The target is an archaeal mRNA interferase toxin of the RelE/StbE family, from a type II toxin-antitoxin system.

Target sequence: MSYTARLSKSFIKSVKVFPKDVKERIAESVKEILSNPYSGVQLVGGLKGFWKKRIGKYRIVYEIDEDNKLVLFLDVGLRSKIYSRMKR

Starting nanobody, numbered sequentially along the chain: EVQLQESGGGLVQAGGSLRLSCAASGSIGSDYYMGWYRQAPGKQREVVAVILSDGRTNYVDSVKGRFTISRDNAKNTVYLQMNSLKPEDTAVYYCNVILFGGGLSQEWGKGTLVTVSS

Predicted starting complex, target first:
């Protein structure tokens, strides 16, 4: 059973600045998440309810709307910076 | 670049039917989701139905059994057959495509209004 995706404006903006090969790796990871969103790691604390998945040094952050079989892709970027961007 | 154009919206009585069309121009490649979303006044845009390039489909629970998404590959067109319409189906319906090849991208149509009256 496949989930559908919604790509937030923030996520698209973040993807846009990557080199082509990184964009393709992100696209592959999005498809993997859509096939099994619960395979990621659930975040805690101030980011409770969000999920992440690793792509080398980068992280994709997303939410799961199980009722609608929908994954909302929120942001992607360097591990060291992505969580501070999301707190805004 | 892909452009999407919706058609088929209008005013219909509750219990009636409408068929929405979304024509894609340009190359959509071999690896994509296409789908229908809707937005009622004052509400967030929500998913309705999605079809993959291989024909698999997915629906939000509120439309299962009433709506059917389908595709005509020869025309690069996706349809939403909407039966047993209810006033709560009133919304602007948007076509969407997510392209996975070539580094992930997304395009939206301009939307088509569906009004369901009692």
């Amino acid at each position: 059973m496949s989930y559908t995706a919604r790509l937030s404006k923030s996520f698209i903006k973040s993807v846009k600045v990557f080199p082509k090969d990184v964009k393709e790796r992100i696209a592959e990871s999005v498809k993997e998440i859509l096939s099994n969103p619960y395979s990621g790691v659930q975040l805690v604390g101030g980011l409770k309810g969000f999920w992440k998945k690793r792509i080398g040094k980068y992280r994709i952050v997303y939410e799961i709307d199980e009722d609608n079989k929908l994954v909302l892709f929120l942001d992607v970027g360097l591990r060291s910076k992505i969580y501070s961007r999301m707190k805004r | 670049e892909v452009q999407l154009q919706e058609s088929g919206g209008g005013l219909v009585q509750a219990g009636g039917s409408l068929r929405l069309s979304c024509a894609a121009s340009g190359s959509i490649g071999s690896d994509y989701y296409m789908g229908w979303y809707r937005q009622a006044p004052g509400k967030q845009r929500e998913v309705v139905a999605v079809i993959l390039s291989d024909g698999r489909t997915n629906y939000v629970d509120s439309v299962k059994g009433r709506f059917t998404i389908s595709r005509d590959n020869a025309k690069n067109t996706v349809y939403l057959q909407m039966n047993s319409l209810k006033p709560e189906d009133t919304a602007v319906y948007y076509c969407n495509v997510i392209l996975f090849g070539g580094g992930l991208s997304q395009e939206w149509g301009k939307g088509t209004l569906v009004t369901v009256s009692s």

Every structure and effect on binding described here is a computed prediction, and none has been measured.

The first step is F100L, in the binder's CDR3, where Phe100 rests against the target's helical Val30 and Lys31. The thing to know about F100L is that it weakens the predicted interaction with the target. The variant cannot be placed reliably, so its contacts are unknown. Leucine may be too small to cover the surface that the flat ring covers. The starting design remains the incumbent, the best design so far.

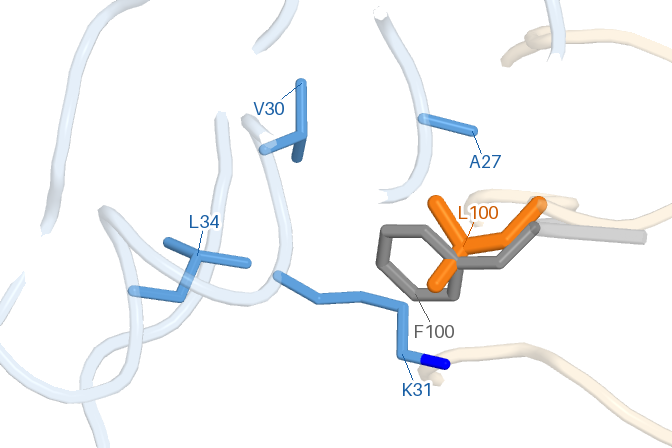
F100L near target Ala27, Val30, Lys31 and Leu34, with the old side chain gray, the new one orange and target residues blue. Dashes in these pictures mark polar contacts in a single prediction; only those that persist from model to model count as bonds in the text.

R56K changes a CDR2 arginine that hydrogen-bonds to Ser2, in a loop at the start of the target chain. It would seem that R56K leaves predicted affinity for the target higher. Lys56 keeps the positive charge but has no lasting contact with the target. The contacts do not explain the gain, though the bond to Ser2 appears dispensable. R56K joins the incumbent.

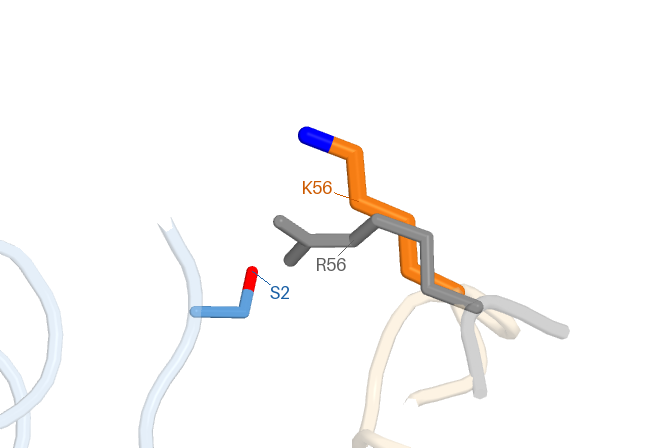
R56K beside target Ser2.

The next step is N58F/Q106M. Asn58 in CDR2 lies against target Ser2 and bonds to its backbone, and Gln106 in CDR3 does the same with target Leu7. The variant's modelled grip on the target is looser than before. Phe58 only grazes Ser2 and Thr4, while Met106 touches Leu7 and Ile12. Both hydrogen bonds are gone and greasy contact may not repay them, but the cost cannot be assigned to either edit. Both are dropped.

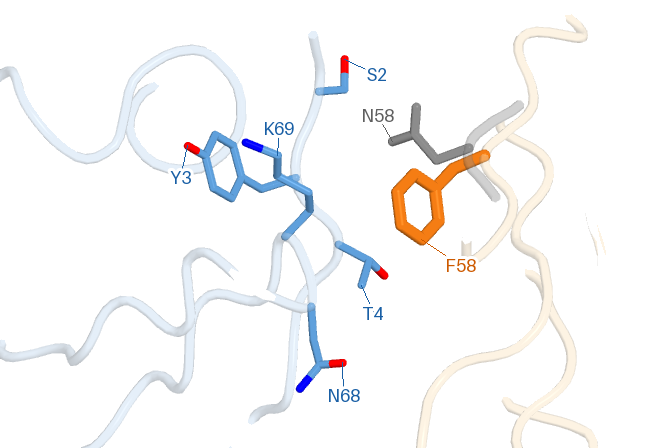
N58F near target Ser2, Thr4, Asn68 and Lys69.

D31N alters CDR1, where the binder's Asp31 forms a salt bridge with the target's Lys31. According to the prediction, D31N makes the binder worse at holding the target. Asn31 still lies against the lysine and hydrogen-bonds to it. Since the two side chains are nearly the same shape, the missing negative charge is the likely cause. Asp31 stays.

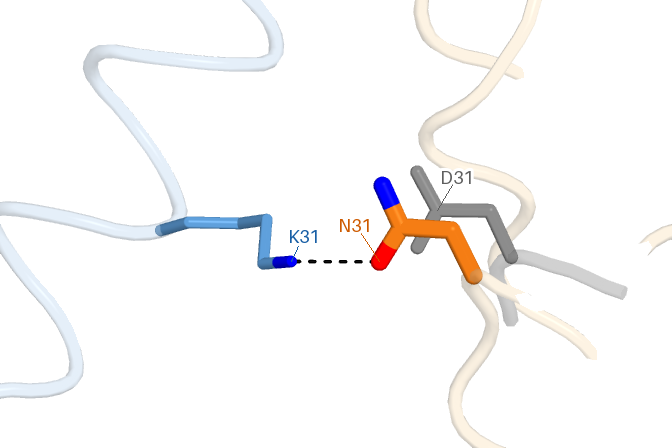
D31N beside target Lys31.

D31L/V50Y replaces the same salt-bridging aspartate along with Val50, a CDR2 residue that sits against Thr4 on a target strand. The change seems to hurt predicted binding badly. No dependable arrangement of the complex emerges. Leucine cannot pair with a charge, and tyrosine may crowd the strand, but this step cannot separate the two. The incumbent is unchanged.

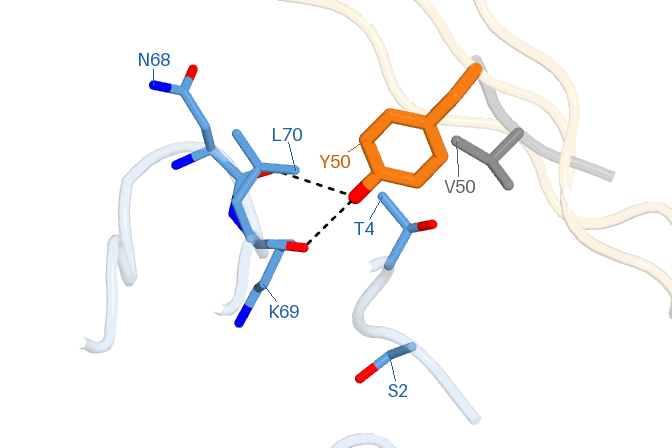
V50Y near target Ser2, Thr4, Asn68 and Lys69.

Q106H returns to the CDR3 glutamine that touches target Leu7 and hydrogen-bonds to its backbone. The thing to know about Q106H is that it greatly weakens the computed interaction. The binder's position on the target becomes uncertain. Histidine can form hydrogen bonds too, but its shorter, stiffer side chain may not reach the backbone as glutamine does. Gln106 is kept.

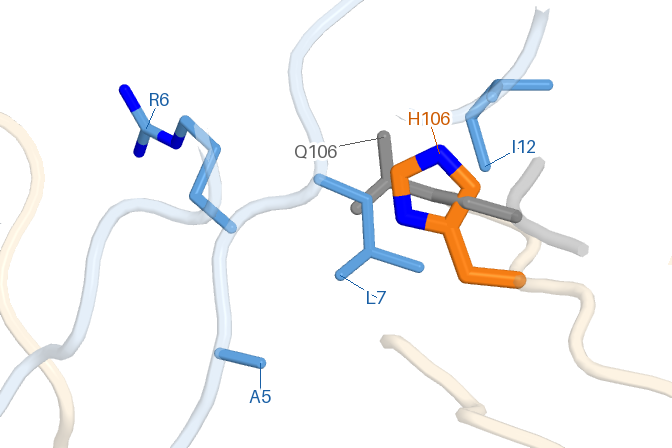
Q106H near target Ala5, Arg6, Leu7 and Ile12.

L104I edits a CDR3 leucine nestled among the target's Leu7, Phe11 and Ala27, a hydrophobic patch where strand and helices meet. It would seem that L104I leaves expected affinity lower. Ile104 keeps Leu7 and Ala27 and reaches Val15 and Val30, but loses Phe11. Branching closer to the backbone may shift the side chain away from that ring, and the new neighbours apparently do not compensate. Leu104 stays.

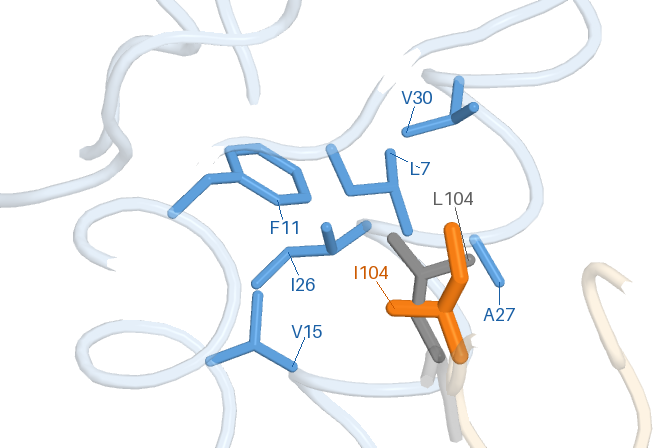
L104I among target Leu7, Phe11, Val15, Ala27 and Val30.

D31Y puts an aromatic ring in place of the CDR1 aspartate paired with target Lys31. The D31Y variant's predicted grip is far looser than before. The model finds no trustworthy placement for it. Like asparagine, tyrosine lacks the charge, and its extra bulk may account for the larger loss. The edit is discarded.

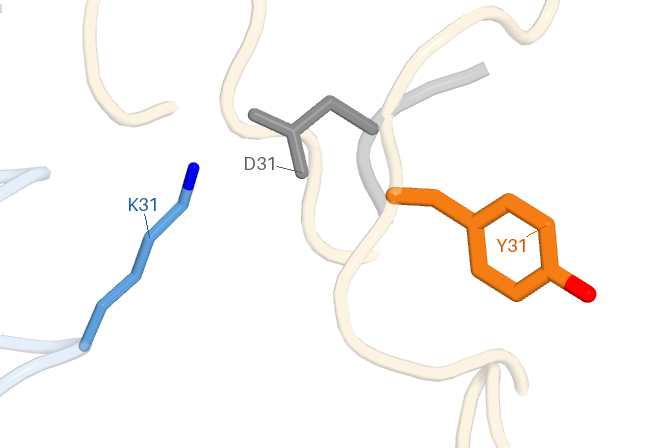
D31Y beside target Lys31.

Y33R changes another CDR1 residue, Tyr33, which leans on the target's helical Leu34. According to the prediction, Y33R makes the binder much worse at holding the target. The complex is too uncertain to read contacts from. A flexible, charged side chain is probably a poor partner for leucine, and it could also be repelled by the target's nearby Lys31. Tyr33 remains in the incumbent.

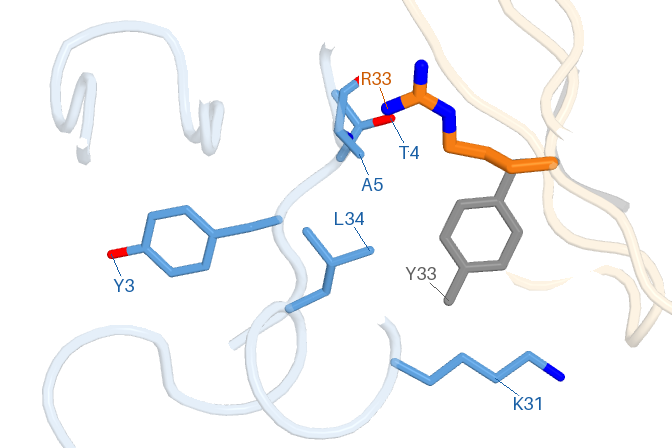
Y33R laid onto the earlier design's pose, near target Thr4, Lys31 and Leu34.

N58H revisits the CDR2 asparagine that touches target Ser2 and bonds to its backbone. The N58H change seems to help predicted binding. His58 gives up Ser2 and lies against Lys69 on a target strand, while elsewhere the binder's Phe100 loses touch with target Val30. A compact ring that can also hydrogen-bond may suit this polar corner better than asparagine does. N58H is carried forward with R56K.

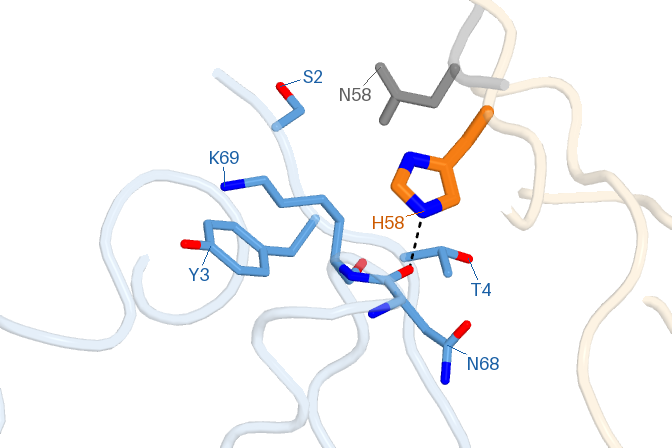
N58H near target Ser2, Thr4, Asn68 and Lys69.

D31N is now tried on this incumbent, whose Asp31 still forms the salt bridge with target Lys31. The thing to know about D31N here is that it weakens the modelled interaction. Asn31 hydrogen-bonds to the lysine, and the binder's framework Val47 comes away from target Asn68. The same result in two backgrounds supports the inference that the charge itself matters. Asp31 is retained.

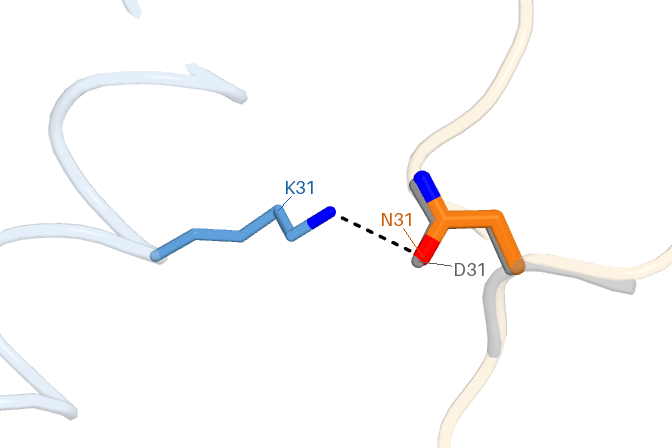
D31N next to target Lys31.

L52N/L104I pairs an edit at CDR2 Leu52, which just brushes target Ser2, with one at Leu104, seated against target Leu7, Phe11 and Ala27. It would seem that the pair leaves predicted affinity about where it was. Asn52 has no persistent target contact. Ile104 keeps all of leucine's partners this time and adds Val15 and Val30. The binder's Phe100 gains Ala27 and Val30, while its Tyr33 loses Thr4.

Keeping Phe11 may be why the earlier penalty for isoleucine does not appear, though L52N and the intervening N58H cloud the comparison. The incumbent stands.

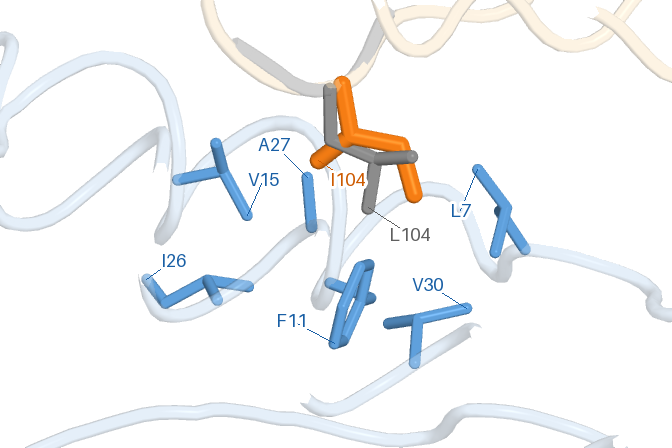
L104I among target Leu7, Phe11, Val15, Ala27 and Val30.

L52N/G103W again replaces the leucine that brushes target Ser2, together with CDR3 Gly103, which skims the target's helical Lys23 and Glu24. The variant's computed grip is much looser than before. Asn52 grazes Ser2 and Tyr3, Trp103 lies against Lys23, and the binder's Phe100 regains Val30. Tryptophan is the likelier culprit, since the previous pair tolerates L52N and the loop may need glycine's flexibility, but it is not tested alone. Neither edit is taken up.

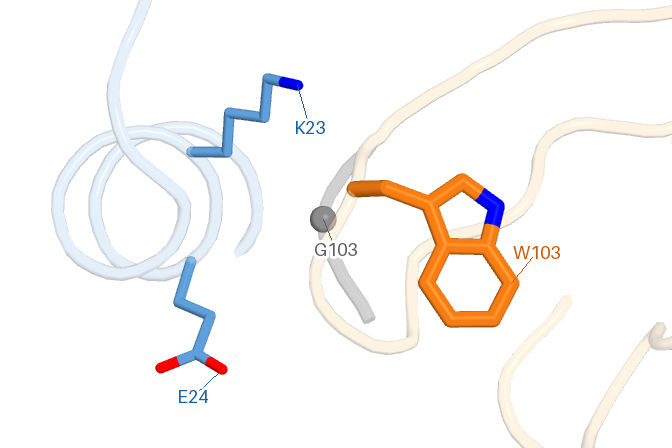
G103W near target Lys23 and Glu24.

V50L slightly enlarges the CDR2 valine that rests on target Thr4. According to the prediction, V50L makes the binder far worse at holding the target. Leu50 still meets Thr4, and the binder's Phe100 picks up Val30, so the contacts offer no clear reason. There may be little room for a longer side chain against the target's strand. Val50 stays.

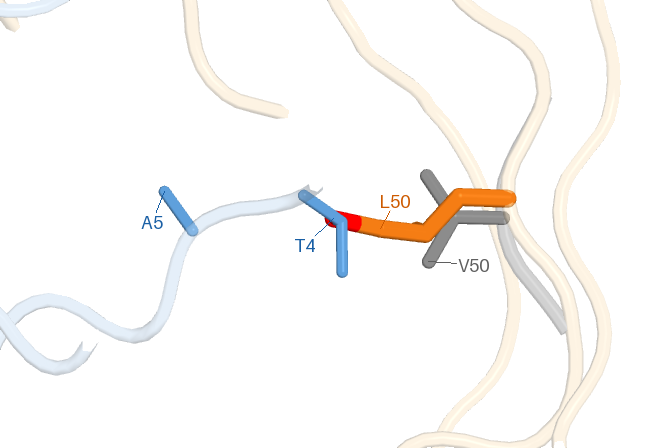
V50L near target Thr4 and Ala5.

V50S/F100Q puts polar residues at Val50, which sits on target Thr4, and Phe100, which in this incumbent lies against target Lys31 and Leu34. The change seems to hurt predicted binding severely. No reliable complex is obtained. Both edits remove hydrophobic surface from the interface, which is a plausible cause, although their shares are unknown. Both are left behind.

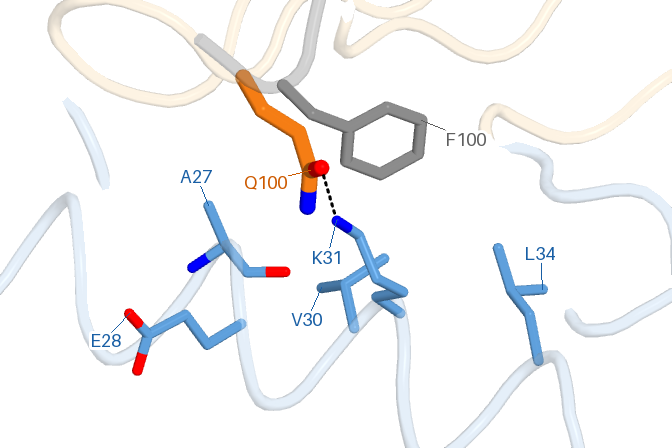
F100Q near target Ala27, Val30, Lys31 and Leu34.

Y33F/L52N removes the hydroxyl from CDR1 Tyr33, which touches target Thr4 and Leu34, and replaces Leu52, in glancing contact with target Ser2. The thing to know about Y33F/L52N is that it strengthens the predicted interaction. Phe33 keeps Leu34 but not Thr4, and Asn52 makes no regular contact. Elsewhere the binder's framework Tyr37 gains target Arg6, Phe100 regains Val30, and Val47 loses Asn68.

A plain ring may suit Leu34, and a polar residue may suit the apparently exposed position 52, but neither edit can be credited alone. Both join the incumbent.

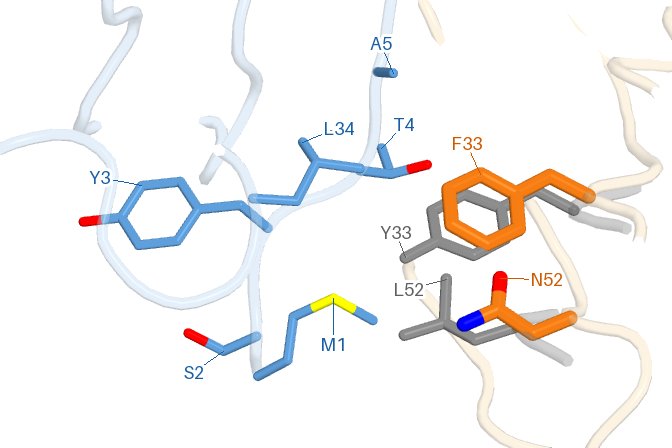
Y33F/L52N near target Ser2, Tyr3, Thr4 and Leu34.

H58V/I98M changes CDR2 His58, which by now touches target Thr4 and Lys69 and hydrogen-bonds to the backbone of Asn68, and CDR3 Ile98, which covers target Ala5 and Leu7. It would seem that the pair leaves expected affinity far lower. Val58 makes only faint contact with Ser2, Tyr3 and Lys69, while Met98 keeps isoleucine's partners. The binder's Phe33 gains Thr4, but Gln106 loses both its bond to the Leu7 backbone and its contact with Ile12.

The lost hydrogen bonds offer a likely explanation, and either edit could contribute. The incumbent keeps His58 and Ile98.

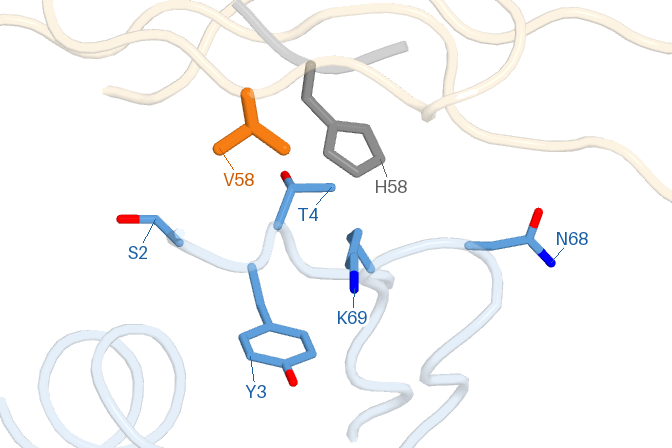
H58V near target Ser2, Tyr3, Thr4, Asn68 and Lys69.

V50Y is tried by itself, at a CDR2 valine that now only lightly meets target Thr4. The V50Y variant's modelled grip is far looser than before. Tyr50 hydrogen-bonds to the backbone at Ser2, Thr4 and Lys69 and presses on Tyr3 and Thr4, and the binder's Val47 regains Asn68. These added contacts do not explain a loss. As with leucine, extra bulk here may disturb how the rest of the binder sits. The edit is dropped.

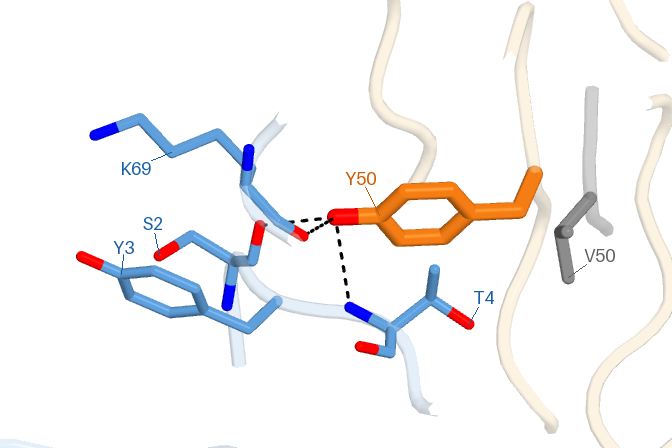
V50Y near target Ser2, Tyr3, Thr4 and Lys69.

The best design overall carries Y33F/L52N/R56K/N58H. It has a confidently modelled interface and is predicted to bind far better than the starting nanobody.

Final sequence: EVQLQESGGGLVQAGGSLRLSCAASGSIGSDYFMGWYRQAPGKQREVVAVINSDGKTHYVDSVKGRFTISRDNAKNTVYLQMNSLKPEDTAVYYCNVILFGGGLSQEWGKGTLVTVSS

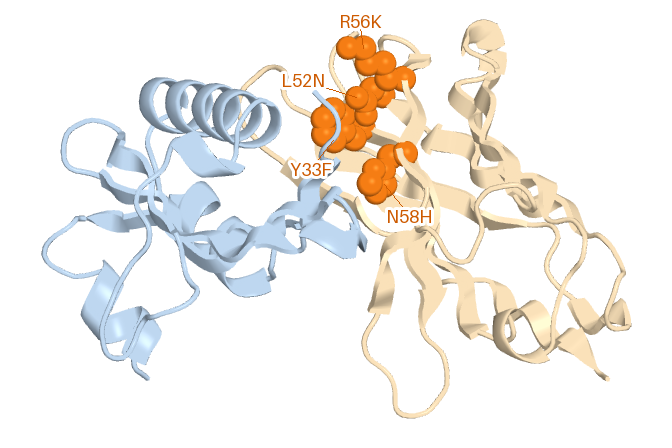
The whole final complex, with the target pale blue, the binder pale orange and side chains that differ from the start as orange spheres.

Against this target, the predictions favor a binder that covers the hydrophobic surface between strand and helices. The binder's Ile98 lies over target Ala5 and Leu7, its Leu104 meets Leu7, Phe11 and Ala27, and its aromatic Phe100 and Phe33 cover Val30, Lys31 and Leu34. They also favor a negative charge at binder position 31, facing the target's Lys31.

Hydrogen bonds to the target's backbone complete the modelled interface. The binder's Gln106 bonds to Leu7, His58 to Asn68 and framework Tyr37 to Ala5, while framework Arg45 makes a backbone hydrogen bond with Arg6. Glutamine's reach at 106 and a small polar ring at 58 look best among the options tried. Lysine is favored over arginine at 56 and asparagine is accepted at 52, although neither holds a contact with the target.

The predictions disfavor a neutral residue at binder position 31, arginine at 33, leucine at 100, histidine at 106 and side chains larger than valine at 50. Bulk at Gly103 is suspect, though tested only in a pair. Added contacts are a poor guide by themselves, since Tyr50 gains them while predicted binding falls sharply.